# Designing a minibinder for endoribonuclease YbeY

How can a small protein grip a surface where oily and charged groups sit side by side? This site on endoribonuclease YbeY mixes hydrophobic side chains with acids, amides and exposed backbone. A binder must cover the nonpolar parts without stranding polar groups that lose their water.

Target sequence: MINVEIIRNYNKWREHRKINKGLIKKITQNVLVRFDNFSKIKQFELSILLTNTAEILTLNQQFRSIEKATNVLSFPNNELNWHNLYSKLEFLYYSDYMHLGDIAFCYEVIYNESCEQQKTFENHFIHMLIHSILHLIGFDHQNDTDANIMESLEIEILSYFGIPSPY

Starting 78-residue binder: MNIFFYLRLVMRKQGLPVLPMRELRREILRQVDSAFEENPDAESLTFNFDLRGGGRSITVPVEFMTRERIDAALAAYE

Computed backbone of the complex, before any changes:
Amino acid sequence: MINVEIIRNYNKWREHRKINKGLIKKITQNVLVRFDNFSKIKQFELSILLTNTAEILTLNQQFRSIEKATNVLSFPNNELNWHNLYSKLEFLYYSDYMHLGDIAFCYEVIYNESCEQQKTFENHFIHMLIHSILHLIGFDHQNDTDANIMESLEIEILSYFGIPSPY
Amino acid sequence: MNIFFYLRLVMRKQGLPVLPMRELRREILRQVDSAFEENPDAESLTFNFDLRGGGRSITVPVEFMTRERIDAALAAYE
């Protein structure tokens, strides 16, 4: 079961009624069930901060030493490696509980990107959420091979929710 | 800045076990109340976490922990 805690620290997010705990649980569930590695865990937790440029810039500077606003920041709670999700036949996590980590979303950057890419705000958010969850479970895109694998998963999950490929 | 989100990230950076958010909020609020009872004029608060028998502390300026800021931070979880 997935417990999602949402912090709405910027009122513009409240205009998007579809962005709620139910949506985030549903997407997170869809990502996790693709990997048998998580099948023994009874409870997951995820913390979501829905915020603005000022707060994201502060977080990025304080925790990443980057003085720049960005669309999303992901803070994994676990040191997971996606190679264990594909390369090991029965690498199971044997815990009753797993906190996936914390994700902060910047309203203004996501809004501007959605306009530039001719997407709804909600569809662009869902893509960023999927991308962030994959990061929390150990995916990386430091090389072309890893990026292609991660992007293929994002496309497949988005398609399940009726959202066109962003690539 | 939401103080509870911030403190979770600080705890993780220091290698502390990260509690479920509800439990963390409860413990922070308990320590805030206790700290102001001991020194109403405090300029900073030190939170103590003894999660595995090894004490760790985090010091935060009091302006982040005013009643107004705590109430706003709790309301943001709705």

The binder's N-terminus and helix 1 lie across the target's strands and against a target helix. Binder helix 2 meets target E5 and E45, while the binder's C-terminal end runs alongside target I7 and R8.

All structures and binding changes here are computed, with none measured in the lab. Each mutant is made from the best design so far and compared with it, and its mutations carry forward only if it takes that place.

## M1D

What happens when the binder's first residue becomes aspartate?

Result: M1D is predicted to weaken binding. M1 rests against target E55, T58 and L59, whereas the mutant has no reliable modelled pose. A short, negative side chain probably makes a poor neighbor for both the leucine and the glutamate.

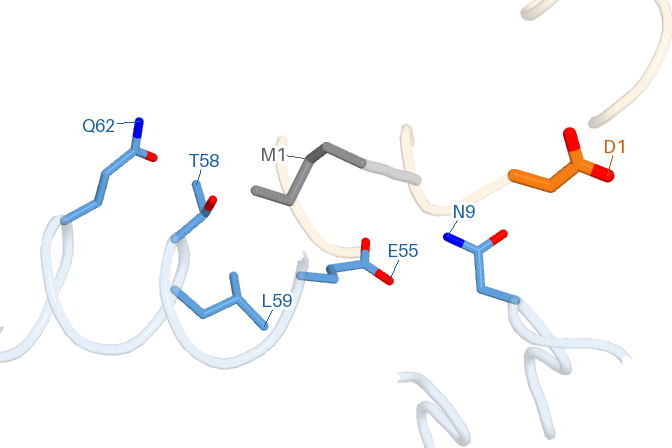
M1D overlaid on the earlier pose near target E55, T58 and L59, with the old side chain gray, the new one orange and target residues blue. The close-ups each come from a single predicted structure, whose polar contacts are dashed; a bond that most other predictions lack is treated as absent in the text.

## R8T and A76N

What comes of threonine in helix 1 and asparagine in helix 3?

Result: The pair is predicted to be neutral, so the starting design stays. Binder R8 hydrogen-bonds to target H99 and forms a salt bridge with D102, which T8 only grazes. N76 keeps the backbone hydrogen bond to target R8, packs against it and adds a hydrogen bond to target N9. Gains may offset losses here.

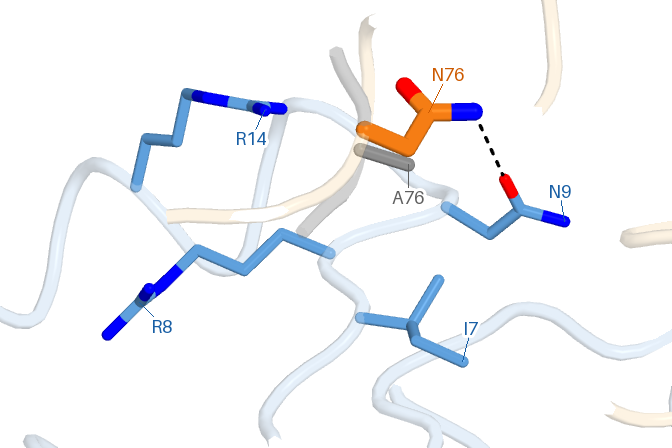
A76N beside target I7, R8 and N9.

## Y6I, R12A and P20G

How does the binder fare with three smaller side chains?

Result: This mutant is expected to be a much weaker binder, and it cannot be placed with confidence. The mutations remove Y6, which leans on target F63, and R12, which engages target F75, P76, N77 and D102. P20 makes little contact, but glycine could loosen its loop. The three effects cannot be separated.

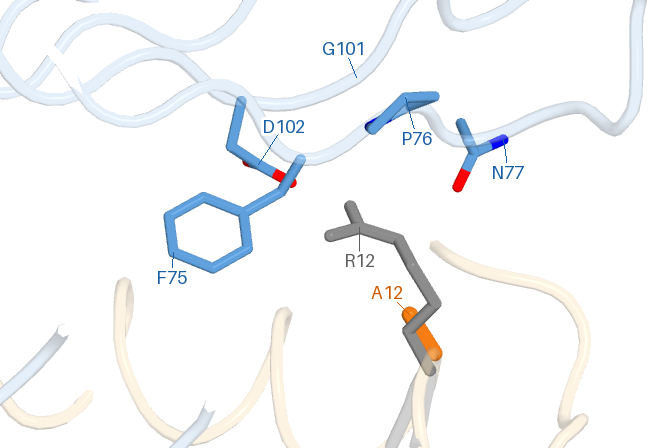
R12A near target F75, P76, N77 and D102.

## E78W

What does tryptophan do at the binder's C-terminus?

Result: E78W is predicted to strengthen binding and becomes the best design so far. E78 offers only a backbone hydrogen bond to target R8. W78 packs against target I6, R8, I19 and N20, with hydrogen bonds involving backbone to I6 and K21. Its broad ring probably helps by covering nonpolar surface that glutamate leaves unused.

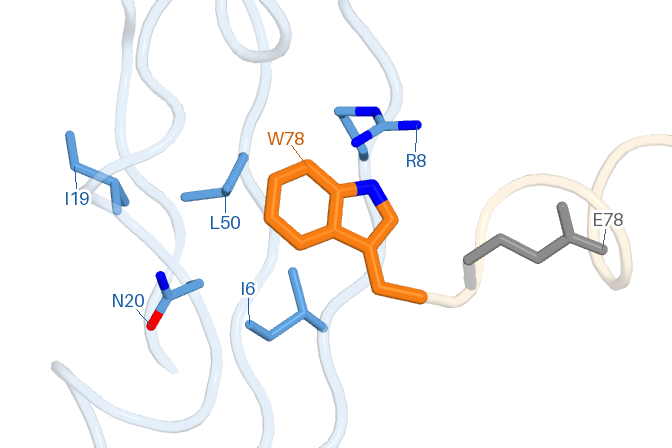
E78W among target I6, R8, I19 and N20.

## R12H and V18L

What follows from histidine in helix 1 and leucine in the next loop?

Result: Predicted binding weakens. H12 still hydrogen-bonds to the backbone of target P76 and touches N77, but it gives up arginine's contact with F75 and salt bridge with D102. L18 makes fuller contact with target N77 than valine does. The pair may lose more polar bonding than it repays in packing.

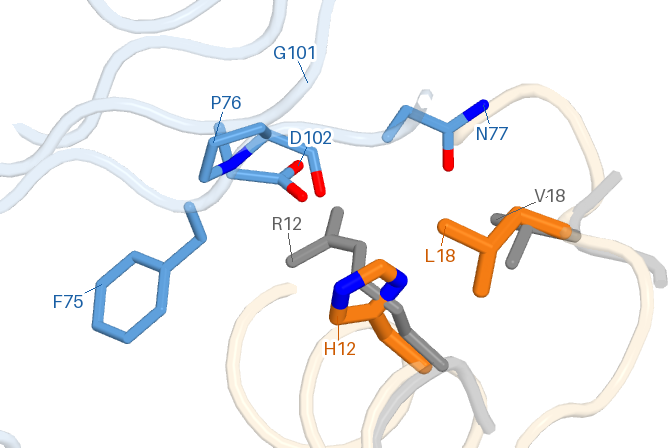
R12H and V18L near target F75, P76, N77 and D102.

## R12F and Y77F

And with phenylalanine in both helix 1 and the tail?

Result: The combination is predicted to be beneficial, and both mutations carry forward. F12 simply packs against target N77, without arginine's hydrogen bonds or salt bridge. F77 rests on target I7, as tyrosine does. The contacts do not explain the gain, and neither mutation can claim it alone, but the R12 salt bridge is evidently dispensable in this design.

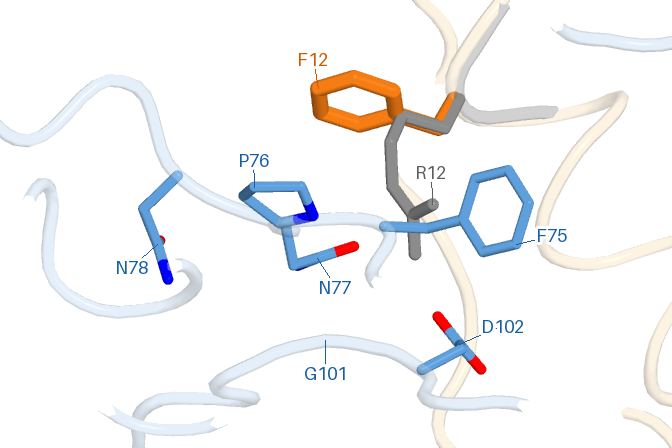
R12F near target P76, N77 and D102.

## F5I, F64L and A75D

What if two phenylalanines become aliphatic and helix 3 gains an acid?

Result: The mutant is expected to be a weaker binder. F5 sits among target I7, L49, L59, F75, D102, I103 and A104, and isoleucine loses I7, I103 and A104. L64 just brushes target T58 and Q62, while D75 has no lasting contact. Poorer filling around position 5 is a plausible cause.

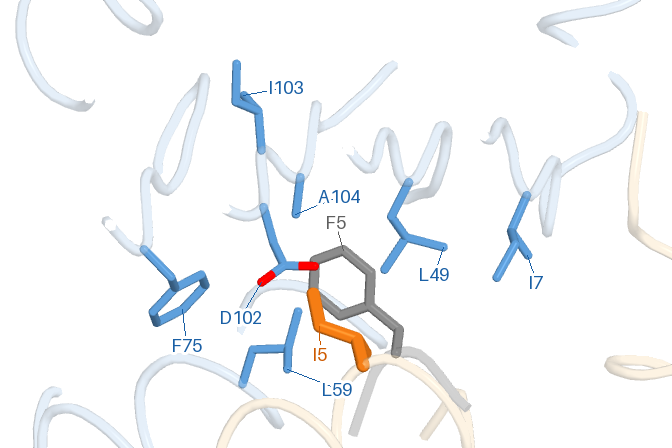
F5I among target I7, L49, L59, F75, I103 and A104.

## F5I

What does this mutation do alone?

Result: By itself, F5I is predicted to be deleterious. I5 reaches only target L49 and D102, and elsewhere the salt bridge from binder R25 to target E5 disappears. Hydrophobicity alone seems insufficient: a short, branched side chain cannot span the space that the flat ring fills.

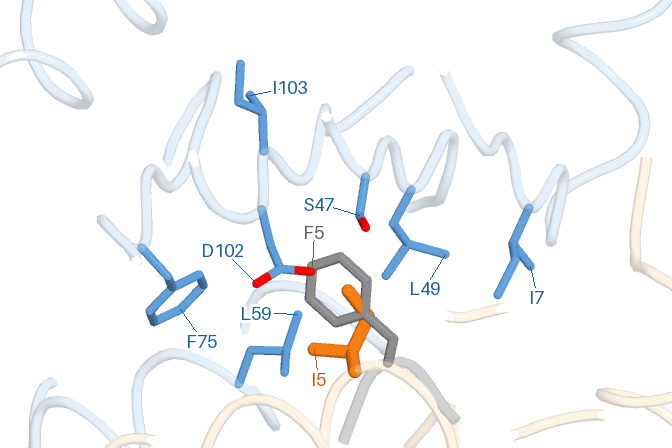
F5I near target I7, L49, L59 and D102.

## F5I, F12R and W78E

What happens when F5I accompanies a return to the starting residues at 12 and 78?

Result: Predicted binding falls sharply. I5 again meets only target L49 and D102. R12 recovers its salt bridge with target D102, and E78 forms one with target R8, but tryptophan's packing is gone. The drop exceeds that of F5I alone, suggesting that these charge pairs do not make up for the two rings they replace.

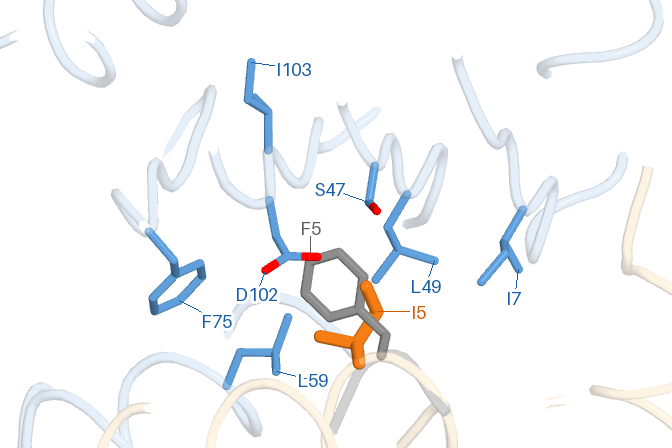
F5I beside target L49, F75 and D102.

## R8Q, R22N and A76V

What is the effect of two amides in place of arginines, plus valine in helix 3?

Result: The trio is predicted to be strongly deleterious, and no dependable pose emerges. Binder R8 bonds to target N77, H99 and D102, R22 grazes target E5, and A76 pairs its backbone with target R8. Losing charge near target acids may hurt, as may a branched residue in a helix. Since R8T is tolerated alongside A76N, the lost R8 salt bridge is not a sufficient explanation.

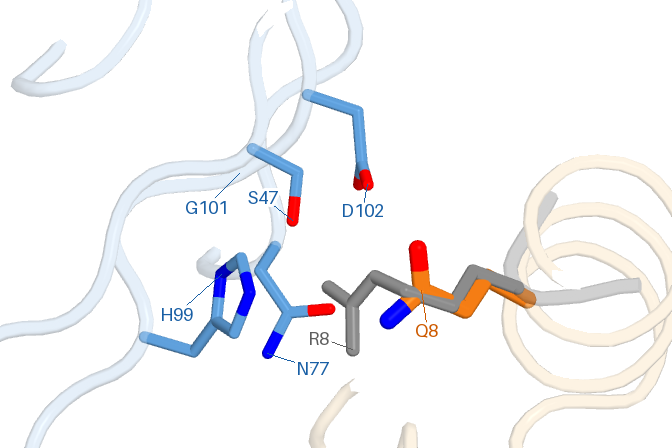
R8Q overlaid on the earlier pose near target N77, H99 and D102.

## N2Y, P20S and M21R

How do changes near the N-terminus and the start of helix 2 combine?

Result: A much weaker binder is expected, with no trustworthy pose. N2 lies against target I7 and makes a backbone hydrogen bond to E55. P20 rests on target Y97, and M21 contacts target E5 and E45. Arginine might seem suited to those acids, but any benefit is hidden. Tyrosine could crowd position 2.

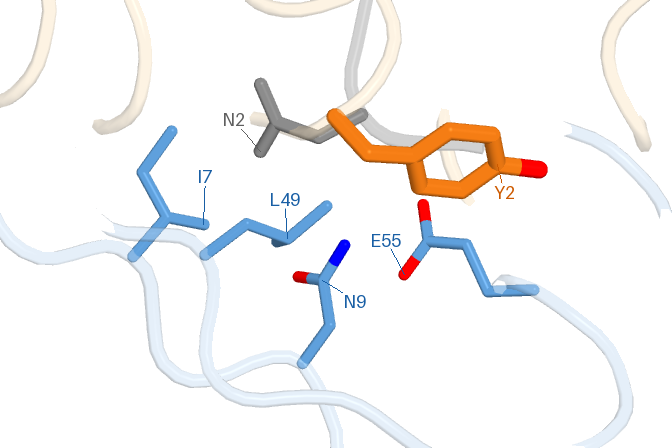
N2Y near target I7, N9, L49 and E55.

## M1Y, F5Y and W78V

What do two tyrosines and a terminal valine bring?

Result: Binding is predicted to weaken greatly, and the binder's placement becomes uncertain. M1 normally covers target T58 and L59. Tyrosine at 5 would push a hydroxyl into largely hydrophobic surroundings, and valine at 78 is probably too small to stretch from target I6 to I19. Any of these could contribute.

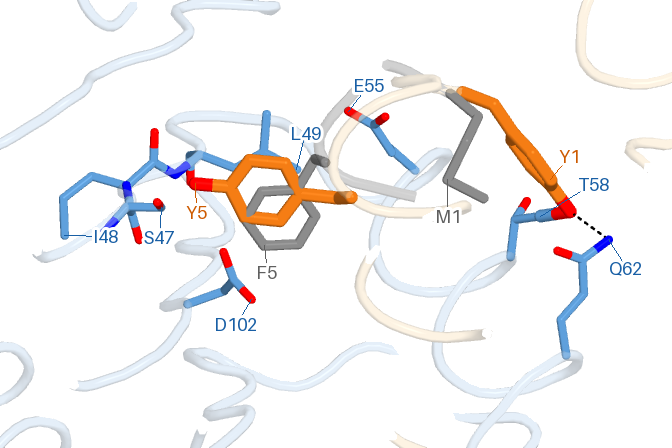
F5Y and M1Y near target L49, E55, T58 and D102.

## N2D and A73S

How do aspartate at 2 and serine in helix 3 affect the design?

Result: The pair is predicted to weaken binding markedly. D2 keeps asparagine's contacts and adds a hydrogen bond to target N9, which S73 also skims. However, binder R8, M21 and R25 lose polar links to target N77, E45 and E5, respectively. A negative charge near target E55 may be unfavorable, though that effect is not isolated.

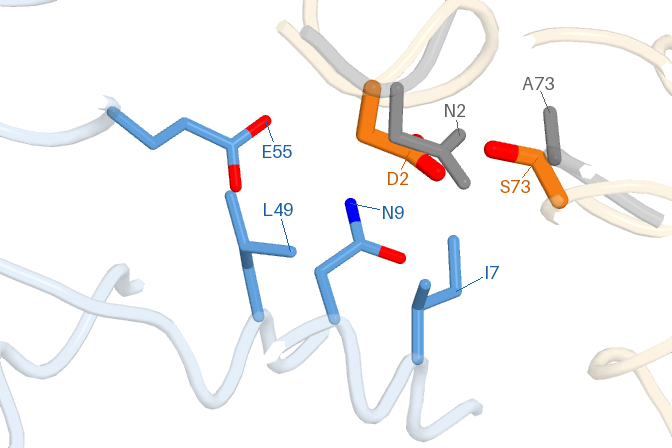
N2D and A73S, with target I7, N9 and E55.

## N2S and R22A

What about shortening both of these side chains?

Result: This mutant is expected to be a far weaker binder and lacks a convincing pose. Serine may not reproduce the fit of N2 between target I7 and E55, while alanine removes a positive charge near target E5. Three different replacements of N2 now accompany large predicted losses, always with other mutations present.

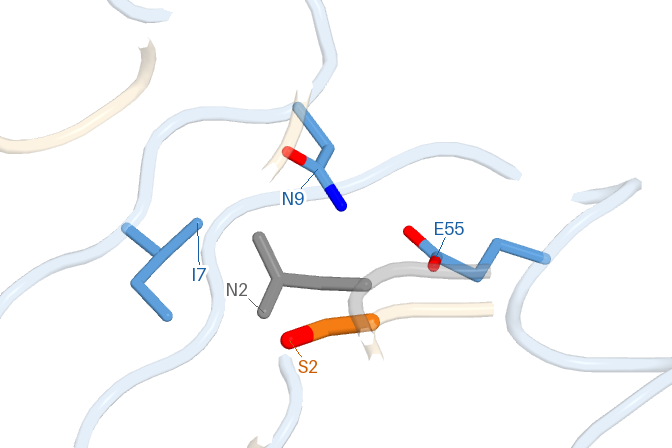
N2S near target I7, N9 and E55.

## P20K, A76G and W78K

How does the binder respond to two lysines and a glycine?

Result: The prediction is strongly deleterious. K20 preserves the contact with target Y97, but neither G76 nor K78 holds on to the target. The backbone hydrogen bonds to target R8 and I6 vanish along with tryptophan's packing. Glycine may fray helix 3, and target R8 may repel the lysine at 78.

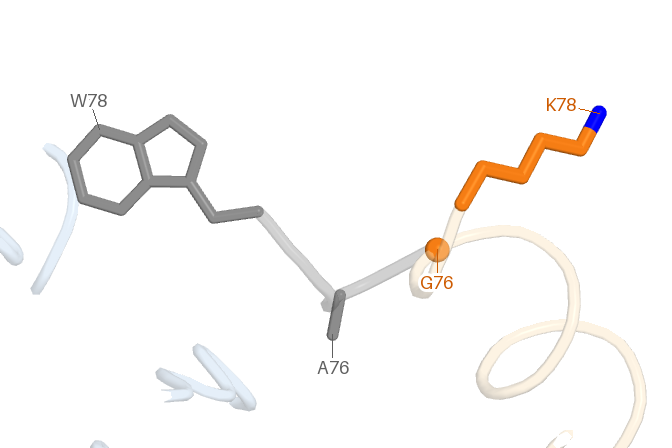
W78K and A76G, with the old binder overlaid on the new pose and no target residue near enough to draw.

## L9H and M21H

What if histidine replaces two hydrophobic residues?

Result: Much weaker binding is predicted. L9 packs against target F63, F75 and D102, whereas H9 keeps only F63. H21 retains the backbone hydrogen bond to target E45 but leaves E5. The binder shifts, and N2 loses target I7 and E55. A polar ring probably fits poorly between the two target phenylalanines.

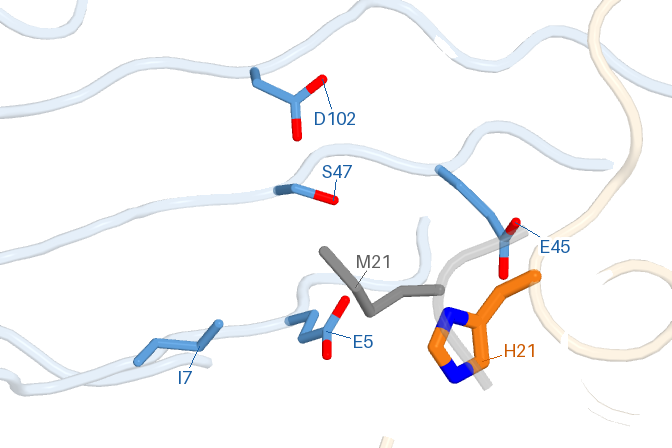
M21H near target E5, I7 and E45.

## K13Q, F64L and A73S

What results from changes in helix 1, a loop and helix 3?

Result: This mutant is expected to be a stronger binder, and all three mutations are kept. Q13 lies against target F63 just as lysine does, while L64 and S73 make no persistent target contact. The contacts leave the gain unexplained. A neutral amide may suit the aromatic neighbor better, but K13Q is not tested alone.

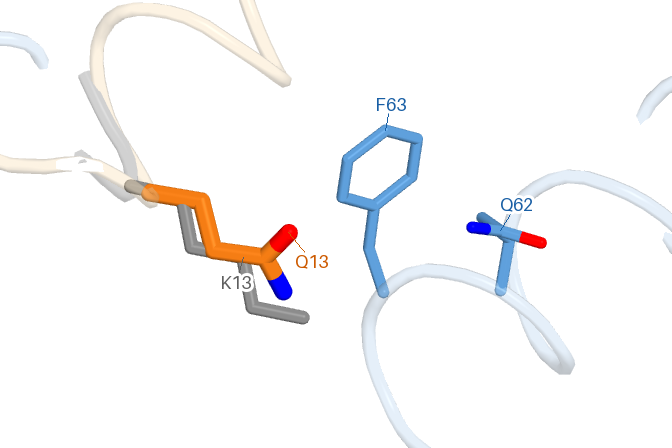
K13Q beside target Q62 and F63.

## What YbeY wants from a binder

The best design overall carries R12F, K13Q, F64L, A73S, Y77F and E78W. It has a confidently modelled interface and is predicted to bind far more strongly than the starting design.

Final sequence: MNIFFYLRLVMFQQGLPVLPMRELRREILRQVDSAFEENPDAESLTFNFDLRGGGRSITVPVELMTRERIDASLAAFW

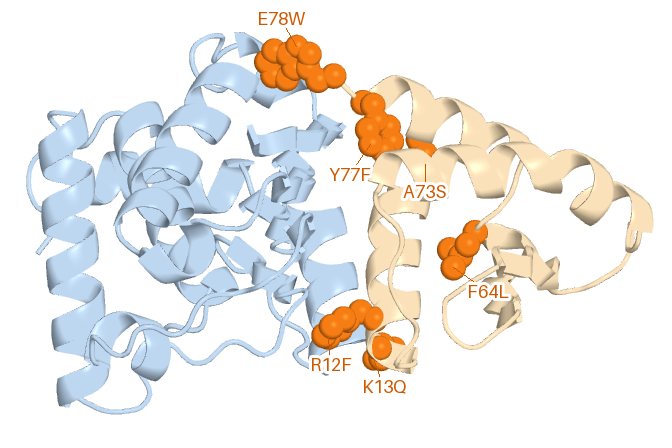
The final complex, with the target pale blue, the binder pale orange and side chains that differ from the start as orange spheres.

The predictions favor two aromatic anchors, each supported by a single mutation. Binder F5 fills the space around target I7, L49, L59, I103 and A104, and W78 covers target I6, R8, I19 and N20. Hydrophobic contacts surround them: M1 on target L59, Y6, L9 and V10 on target F63, and F77 on target I7.

Polar contacts complete the modelled interface. Binder R8 pairs with target D102, R22 and R25 pair with target E5, and the backbone at 76 and 78 bonds to the target's strand. On evidence from combined mutations, the predictions also favor keeping N2 and using the uncharged F12 and Q13.

They disfavor aspartate at 1, isoleucine at 5 and, less certainly, histidine at 9 or small or charged residues at 78. At this site, an extra salt bridge or hydrogen bond is not expected to make up for lost packing at the anchors.